Changes to an antibody Fv designed against a Rad52/22 family repair protein

The target was a Rad52/22 family double-strand break repair protein from Bacillaceae.

Target sequence: MEGRTFESILQQLQEAFPEEVVRKRKINDKVTYSYIEVDHYVERLNHVAGNTWSWLLQKEPVLYDKEVLVIGTLDIMGAKRDGIGTAPLKKQNGAATNLKYAIRSASQDALRDACDLFGMGWKNLKHVKKPREGTTLSSNSPTCQKCKTPIPDNQLEWLQKNRINLYFCENCVPAHLRK

Starting Fv, with each chain numbered sequentially: VH: QVQLVQSGAEVKKPGSSVKVSCKASGGTGSVNLIGWVRQAPGQGLEWVGSVYVDVGTTNYARKFQGRVTITADKSSNIAYMELTSLRFEDTAVYYCARAFLRIRDPRNFHLSYTMHVWGQGTTVTVSS VL: QSALTQPPSASGSPGQSVTISCTGTYNDVGFMNSVSWYQQHAGKVPKLMIFEVSKRPSGVPDRFSGSKSGNTASLTVSGLQAEDEADYYCSSYIDSLDIIVFGGGTKLTVL

Here is the predicted structure of the unmutated complex.
Amino acid sequence: MEGRTFESILQQLQEAFPEEVVRKRKINDKVTYSYIEVDHYVERLNHVAGNTWSWLLQKEPVLYDKEVLVIGTLDIMGAKRDGIGTAPLKKQNGAATNLKYAIRSASQDALRDACDLFGMGWKNLKHVKKPREGTTLSSNSPTCQKCKTPIPDNQLEWLQKNRINLYFCENCVPAHLRK
Amino acid sequence: QVQLVQSGAEVKKPGSSVKVSCKASGGTGSVNLIGWVRQAPGQGLEWVGSVYVDVGTTNYARKFQGRVTITADKSSNIAYMELTSLRFEDTAVYYCARAFLRIRDPRNFHLSYTMHVWGQGTTVTVSS
Amino acid sequence: QSALTQPPSASGSPGQSVTISCTGTYNDVGFMNSVSWYQQHAGKVPKLMIFEVSKRPSGVPDRFSGSKSGNTASLTVSGLQAEDEADYYCSSYIDSLDIIVFGGGTKLTVL
């Protein structure tokens, strides 16, 4: 209300969600992705933006042979971002059997996509920190005081947990500091 | 602009069948949904069923289940309604209509089905 | 089958307002179901006047308005004109069943 700015609303929208609302879905044997159900995005929009947000579908769903596409516009305080969502169609005897579910699923996907353009869910679902730091090593990783090898993040956590103020790789930790 | 043109009037005997066509031309919506509505003489509108032309999905009113078959030819953009085992009370004007399907609410994801453009109607008369 | 109840007739003088009711149950009008209104002049095809309870298609005058309260939808025609004389049908799309139901129709006479 008075004193609310678009910047302040964005900052609140972009806050991390509780980790318990993050869901995982396995696409195949080796690919898993994380998502947040649309209900949590809507709840936050209502809480943070109140009556200053709206969601409008630009047109009818588009029906392709194997999928449905939905496009909608999320408006927050006059800032507009489009979201695009898709969902697969299942067919039996030449006719789509899940059409209404596919349309609804694509619509939910589109709203999440638009929310993503406002930065919602990034702290939970994206690695926004220096994502090119390598696996467990970064360009800023401290080096072992003894062998000068970069210390992996899991070893840095072990040193911190054991209150060791000196940088040692796993192999160089003095025996008296173990346990 | 979408236009719907239906096949001509039919006179049929009881127990026979009729097949009415509905050709859509001009711009269409993404869903390409055709509904069928009939109106007996002096009576109100009665929904028969529908087809999503591009994906083949159909729905029928319970009253007509087992006697009606609605089909479509995607390449020609023609929908068909076939009604079998005709009775005298099946005498009516049969309309096709281009319907819009909208998603109303992101939270509820409820659908809306409205018949925006109507064909001219096909009179089917069942008499002996 | 008609599950929606409309008065069989309604009337008003030019310039007045008339409201036509469409009453159903919770599962067809009262729930989140979409209600539409169609106008049909004698011998003509139906025309969509209102959709999604209260929205007007392009080209429909704003003197046509729709609303819903409980299990009853209403069409209000204000500033009646002679050309408003027609039959009016409500319909509901029952999303859970993917079906359409119509009301029995209301003949509106402009006196």
């Amino acid at each position: 209300m008075e004193g609310r700015t678009f910047e302040s609303i964005l900052q609140q929208l972009q806050e991390a969600f509780p980790e318990e609302v993050v869901r995982k879905r396995k696409i195949n044997d080796k690919v898993t992705y994380s998502y947040i159900e649309v209900d949590h995005y809507v709840e936050r929009l209502n809480h943070v933006a109140g009556n200053t947000w709206s969601w409008l579908l630009q047109k009818e769903p588009v029906l392709y042979d194997k999928e449905v596409l939905v496009i909608g516009t999320l408006d927050i305080m006059g800032a507009k971002r489009d979201g695009i969502g898709t969902a697969p169609l299942k067919k039996q005897n030449g006719a789509a059997t899940n059409l209404k579910y596919a349309i609804r699923s694509a619509s939910q996907d589109a709203l999440r996509d638009a929310c993503d353009l406002f930065g919602m869910g990034w702290k939970n679902l994206k690695h926004v920190k220096k994502p090119r730091e390598g696996t467990t090593l970064s360009s800023n990783s401290p080096t072992c005081q003894k062998c000068k090898t970069p210390i992996p993040d899991n070893q840095l956590e072990w040193l911190q947990k054991n209150r060791i103020n000196l940088y040692f790789c796993e192999n160089c930790v003095p025996a008296h500091l173990r346990k | 602009q979408v236009q719907l043109v239906q096949s001509g009037a039919e006179v049929k005997k009881p127990g026979s069948s009729v097949k009415v066509s509905c050709k859509a031309s001009g711009g269409t919506g993404s869903v390409n949904l055709i509904g069928w509505v009939r109106q007996a003489p002096g009576q109100g509108l009665e929904w028969v069923g529908s087809v999503y032309v591009d994906v083949g999905t159909t729905n029928y009113a319970r009253k007509f289940q087992g006697r009606v078959t609605i089909t479509a030819d995607k390449s020609s953009n023609i929908a068909y309604m076939e009604l079998t085992s005709l009775r005298f009370e099946d005498t009516a004007v049969y309309y096709c209509a281009r319907a819009f399907l909208r998603i109303r609410d992101p939270r509820n994801f409820h659908l809306s089905y409205t018949m925006h453009v109507w064909g001219q109607g096909t009179t089917v008369t069942v008499s002996s | 089958q008609s599950a929606l109840t409309q008065p069989p007739s309604a009337s008003g003088s030019p310039g007045q307002s008339v409201t036509i009711s469409c009453t159903g149950t919770y599962n067809d009008v009262g729930f989140m179901n979409s209600v539409s209104w169609y106008q049909q002049h004698a011998g003509k095809v139906p025309k969509l006047m209102i959709f999604e309870v209260s929205k007007r298609p392009s080209g429909v005058p704003d003197r046509f308005s729709g609303s819903k309260s409980g299990n009853t939808a209403s069409l209000t025609v204000s500033g009646l004109q002679a050309e408003d004389e027609a039959d009016y049908y409500c319909s509901s799309y029952i999303d859970s069943l993917d079906i359409i139901v119509f009301g029995g129709g209301t003949k509106l006479t402009v006196l």

All structures and binding outcomes here were predicted by computation, and none was measured in an assay.

Trial 1 changed heavy-chain F to L at position 109, in CDR-H3, and predicted affinity stayed about the same. F109 had lain against target R104, S107 and Q108 on a helix, with a backbone hydrogen bond to R104. Leucine packed against target I103 and R104 instead, apparently a fair exchange. The starting design was kept.

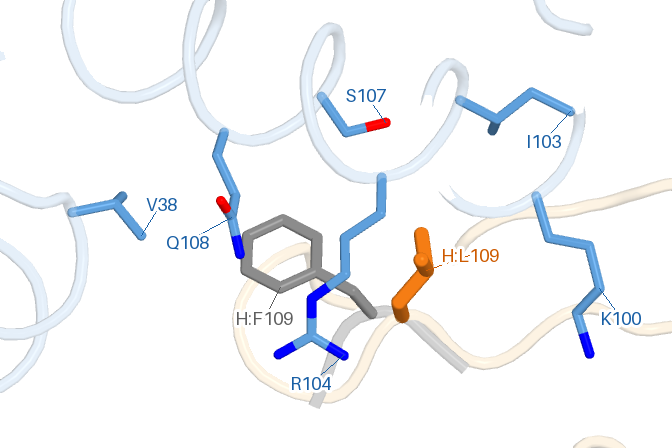
Heavy-chain F to L at position 109 near target I103, R104, S107 and Q108, with the old side chain gray, the new one orange and target residues blue. Each close-up shows one of several predicted models, with close polar atoms joined by dashes; the text follows the consensus of the predictions, so the two can differ.

Trial 2, heavy-chain S to W at position 30 in CDR-H1, gave a poorer predicted binder and was dropped. Serine had rested against target loop residues E60 and V62. The variant could not be placed reliably, so crowding by the large indole ring was only a possible explanation.

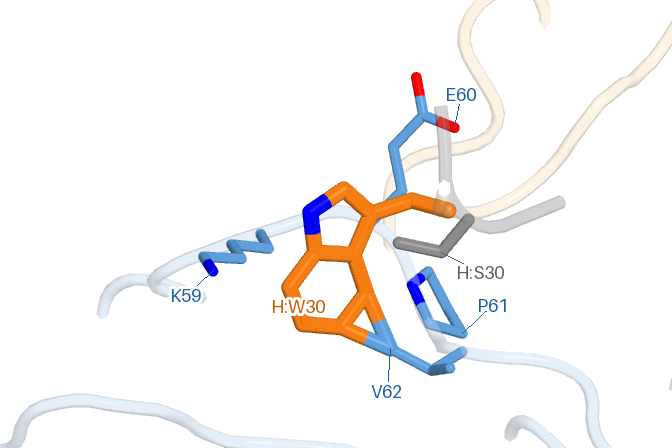
Heavy-chain S to W at position 30, with target E60, P61 and V62.

In trial 3, heavy-chain R to P at position 107 increased predicted affinity. Arginine had touched only target V42, whereas proline sat against V38, D39 and V42 on the same helix. Heavy-chain L101 also gained contact with target P61, while heavy-chain F109 stopped packing against target R104. The compact ring probably suited this largely nonpolar patch and may have stiffened CDR-H3. This became the best design so far.

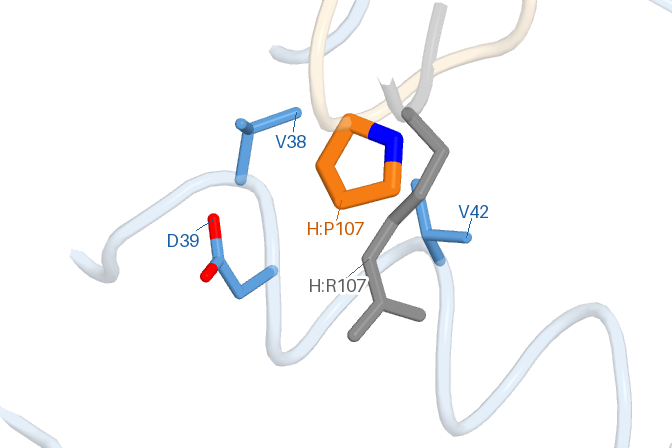
Heavy-chain R to P at position 107, with target V38, D39 and V42.

Trial 4 combined heavy-chain F to Y at position 100 with light-chain Y to S at position 93 and S to M at position 96, and computed binding went down. In CDR-H3, tyrosine met target E60 more fully than phenylalanine had. In CDR-L3, position 93 lost its faint contact with target K100, which position 96 still only grazed. Heavy-chain V31 and P106 also lost contact with target L63 and W53, respectively. No single change could be blamed, and none was kept.

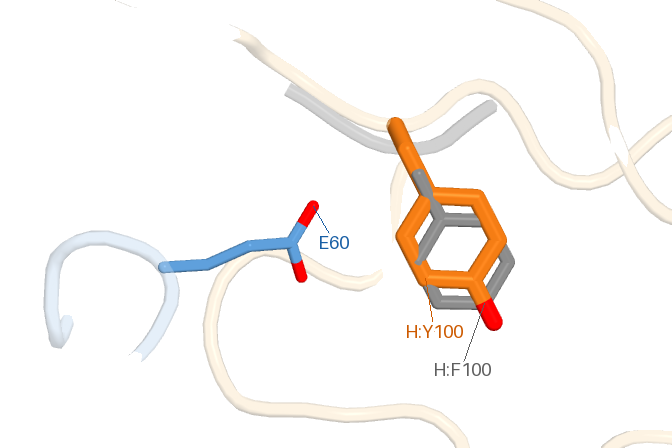
Heavy-chain F to Y at position 100, with target E60.

Heavy-chain G to W at position 29, in trial 5, left predicted affinity essentially unchanged. Glycine had formed a backbone-to-backbone hydrogen bond with target L63, while tryptophan made no lasting contact, suggesting that this CDR-H1 bond was dispensable. Glycine stayed.

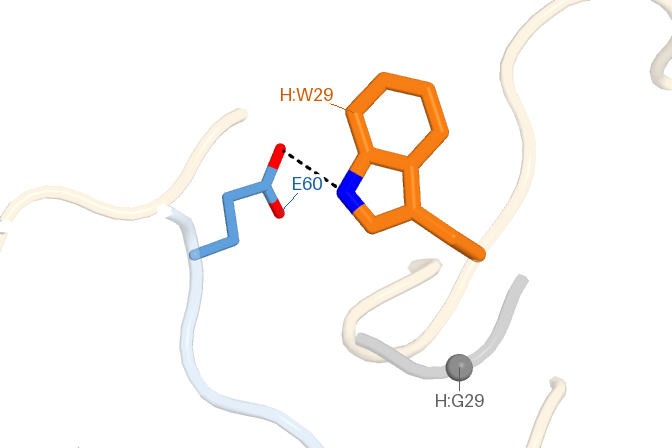
Heavy-chain G to W at position 29, with target E60.

Trial 6 changed heavy-chain P to T at position 106, making the design far less likely to bind, by the model. Proline had nestled against target W53 and W55 on a strand and L111 on a helix. The variant had no dependable pose. Proline rings pack well on aromatic faces and restrain the backbone, and polar, more flexible threonine plausibly gave up both advantages. P106 was retained.

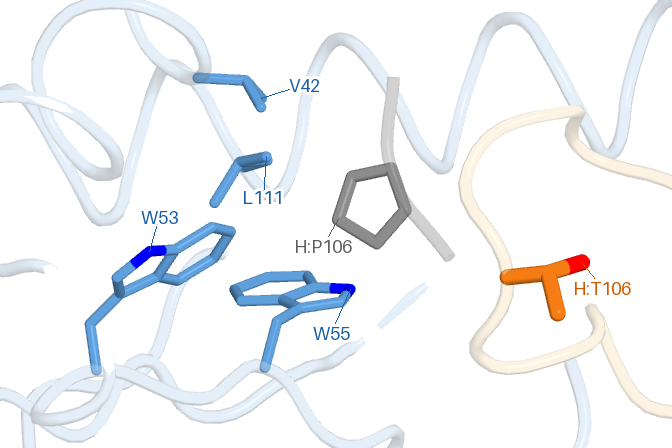
Heavy-chain P to T at position 106, laid onto the earlier design's pose, with target W53, W55 and L111.

Trial 7 repeated heavy-chain F to L at position 109, now alongside P107, and predicted affinity was much lower. F109 had been packing against target S107, Q108 and L111 and hydrogen bonding through its backbone to R104. With leucine, the position of the Fv became uncertain. Since the same change was neutral in trial 1, P107 may have set the loop in a shape that depended on the aromatic ring. The change was discarded.

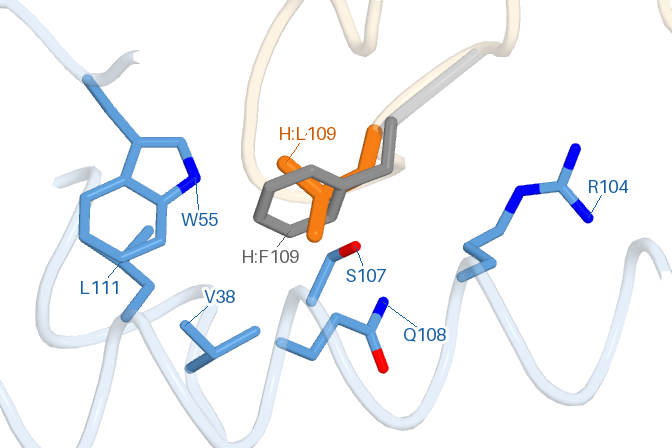
Heavy-chain F to L at position 109, with target R104, S107, Q108 and L111.

With light-chain V to A at position 29, in trial 8, computed binding went up. Neither residue at this CDR-L1 position made steady contact with the target, so the contacts did not explain the gain. An indirect effect on loop shape was possible. A29 joined P107 in the best design so far.

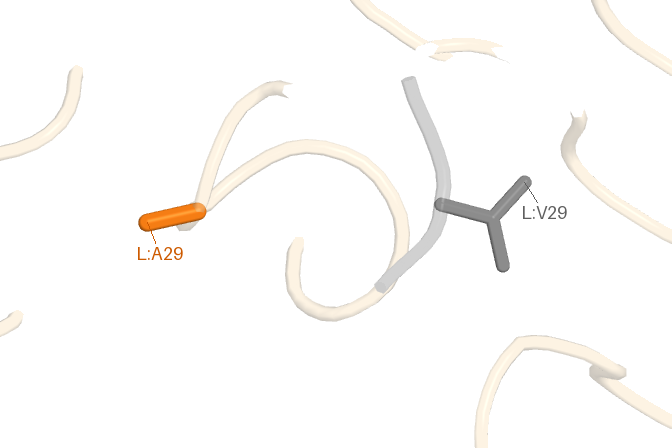
Light-chain V to A at position 29, with the old binder laid onto the new pose and no target residue close enough to draw.

In trial 9, heavy-chain F to Y at position 109 produced a much poorer predicted binder. Tyrosine kept the bond to target R104 and the packing on S107 and Q108, and added a hydrogen bond to the S107 backbone. However, it lost target L111, heavy-chain P107 lost target V38, and heavy-chain V31 lost its backbone bond to target P61. Accommodating the hydroxyl may have shifted the Fv at a cost the new bond could not repay. Phenylalanine remained.

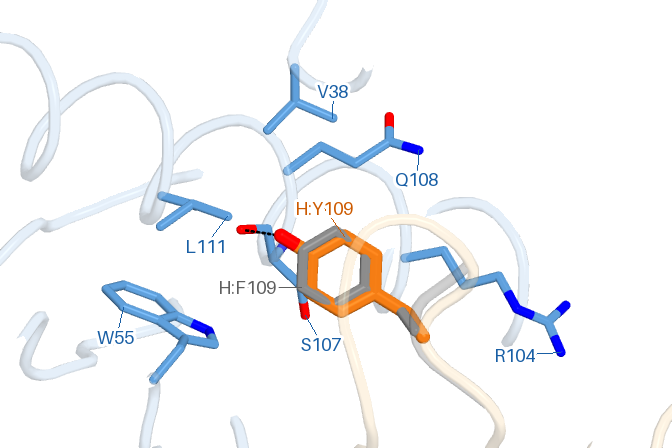
Heavy-chain F to Y at position 109, with target R104, S107, Q108 and L111.

Trial 10, heavy-chain T to N at position 57 in CDR-H2, made no clear difference to predicted affinity. Both polar side chains hydrogen bonded to the backbone of target A96, which perhaps mattered more than threonine's lost packing on L99. Heavy-chain V55 also lost its bond and packing with target A96, and heavy-chain I103 lost target P61. The change was not adopted here.

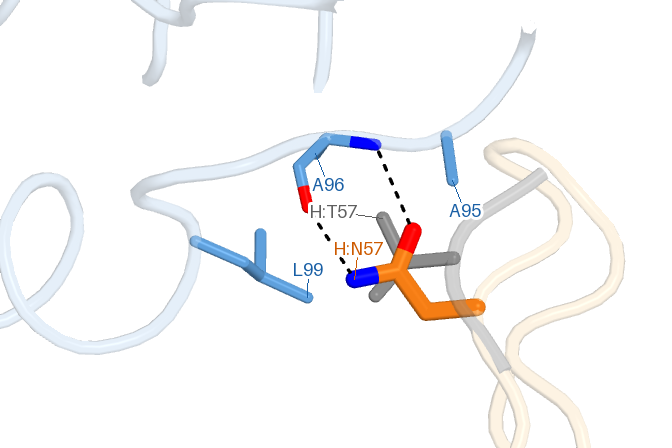
Heavy-chain T to N at position 57, with target A95, A96 and L99.

Trial 11 made three heavy-chain changes, T to N at position 57, R to Q at position 102 and I to V at position 103, and predicted affinity was higher. N57 again bonded to target A96, while heavy-chain V55 lost its own bond there. Position 102 shed a positive charge but had no steady target contact before or after. Isoleucine had touched target L57, P61 and I103, whereas the smaller valine touched only L57. Contact with target V38 passed from heavy-chain P107 to F109. Because N57 alone had been neutral, the gain probably involved one or both CDR-H3 changes, though neither was isolated. All three entered the best design so far.

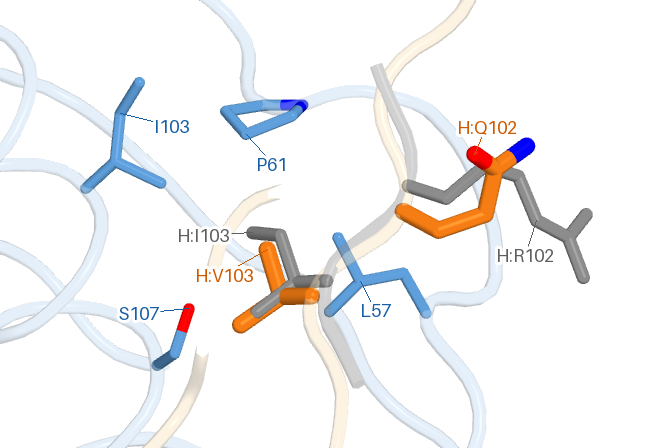
Heavy-chain I to V at position 103 and R to Q at position 102, with target L57, P61, I103 and S107.

After heavy-chain N to S at position 108, in trial 12, computed binding held level. Both small polar residues merely brushed target R104, so there was probably little to gain or lose. N108 was kept.

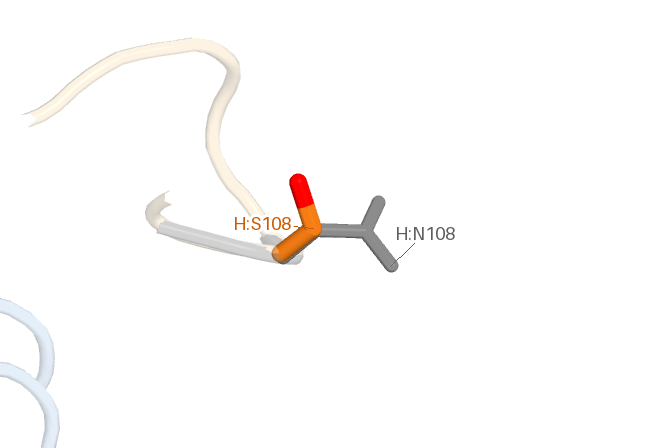
Heavy-chain N to S at position 108, with no target residue close enough to draw.

Trial 13 changed heavy-chain F to T at position 109, and predicted affinity decreased. Threonine kept the backbone bond to target R104 and packed against that residue, but lost the ring's contacts with V38, S107, Q108 and L111. Heavy-chain P107 gained target V38 and a backbone bond to Q108, while heavy-chain P106 lost target W55. Threonine was probably too small and polar to fill the site, and was dropped.

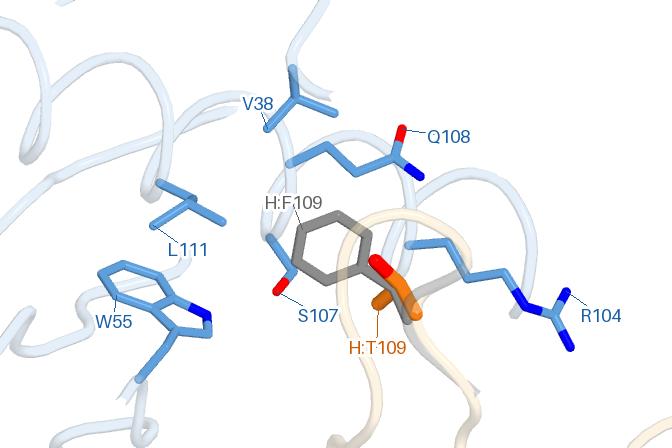
Heavy-chain F to T at position 109, with target V38, R104, S107, Q108 and L111.

Heavy-chain V to P at position 103, in trial 14, gave a comparable predicted binder. Proline reached target P61, I103 and S107 as well as L57, and heavy-chain P107 and F109 gained contacts too. Meanwhile, heavy-chain G29, V31 and L101 lost backbone hydrogen bonds to target L63, P61 and E60, respectively. Gains and losses may have cancelled, and valine stayed.

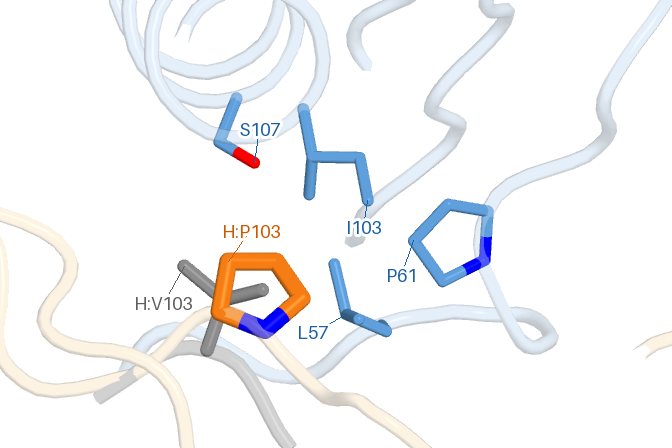
Heavy-chain V to P at position 103, with target L57, P61, I103 and S107.

In trial 15, light-chain K to M at position 55 left the design about as likely to bind, by the model. This CDR-L2 lysine had only skimmed target L56, and methionine made no steady contact, consistent with a peripheral position. The change was set aside.

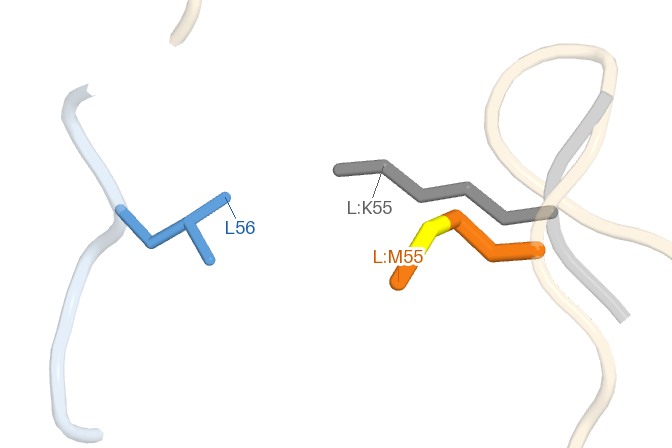
Light-chain K to M at position 55, with target L56.

Trial 16 changed heavy-chain V to R at position 31, and predicted affinity was much the same. Valine had packed against target P61 and shared a backbone hydrogen bond with it, whereas arginine found no stable partner. Heavy-chain G29 and S30 lost their bonds to target L63 and E60, while heavy-chain N57 gained packing on target A95 and L99, possibly compensating. V31 was retained.

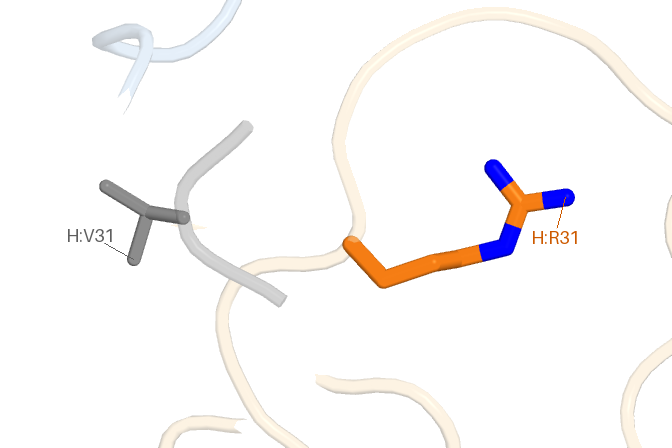
Heavy-chain V to R at position 31, with the old binder laid onto the new pose and no target residue close enough to draw.

The best design overall came from trial 11 and carried heavy-chain N57, Q102, V103 and P107 with light-chain A29. It was a far better predicted binder than the start, with a confidently modelled interface.

Final sequence: VH: QVQLVQSGAEVKKPGSSVKVSCKASGGTGSVNLIGWVRQAPGQGLEWVGSVYVDVGNTNYARKFQGRVTITADKSSNIAYMELTSLRFEDTAVYYCARAFLQVRDPPNFHLSYTMHVWGQGTTVTVSS VL: QSALTQPPSASGSPGQSVTISCTGTYNDAGFMNSVSWYQQHAGKVPKLMIFEVSKRPSGVPDRFSGSKSGNTASLTVSGLQAEDEADYYCSSYIDSLDIIVFGGGTKLTVL

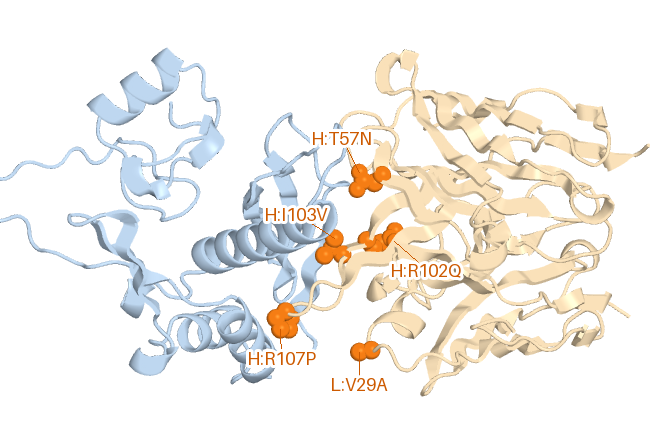
The whole final complex, with the target pale blue, the binder pale orange and side chains that differ from the start as orange spheres.

The predictions favored an interface carried by nonpolar rings in heavy-chain CDR-H3: proline at 106 against target W53, W55 and L111, proline at 107 against target D39 and V42, and phenylalanine at 109 against target V38, S107, Q108 and L111. Small nonpolar residues suited heavy-chain position 103 beside target L57, and threonine or asparagine at heavy-chain position 57 could bond to the target A96 backbone. Complementary charges, never varied, remained in the final model, with heavy-chain R98 meeting target E60 and light-chain D95 meeting target K100 and R104.

On the heavy chain, the predictions argued against tryptophan at 30, threonine at 106 and, with P107 present, leucine, tyrosine or threonine at 109. Extra contacts alone did not reliably raise predicted affinity, and the same change could fare differently once a nearby residue had changed.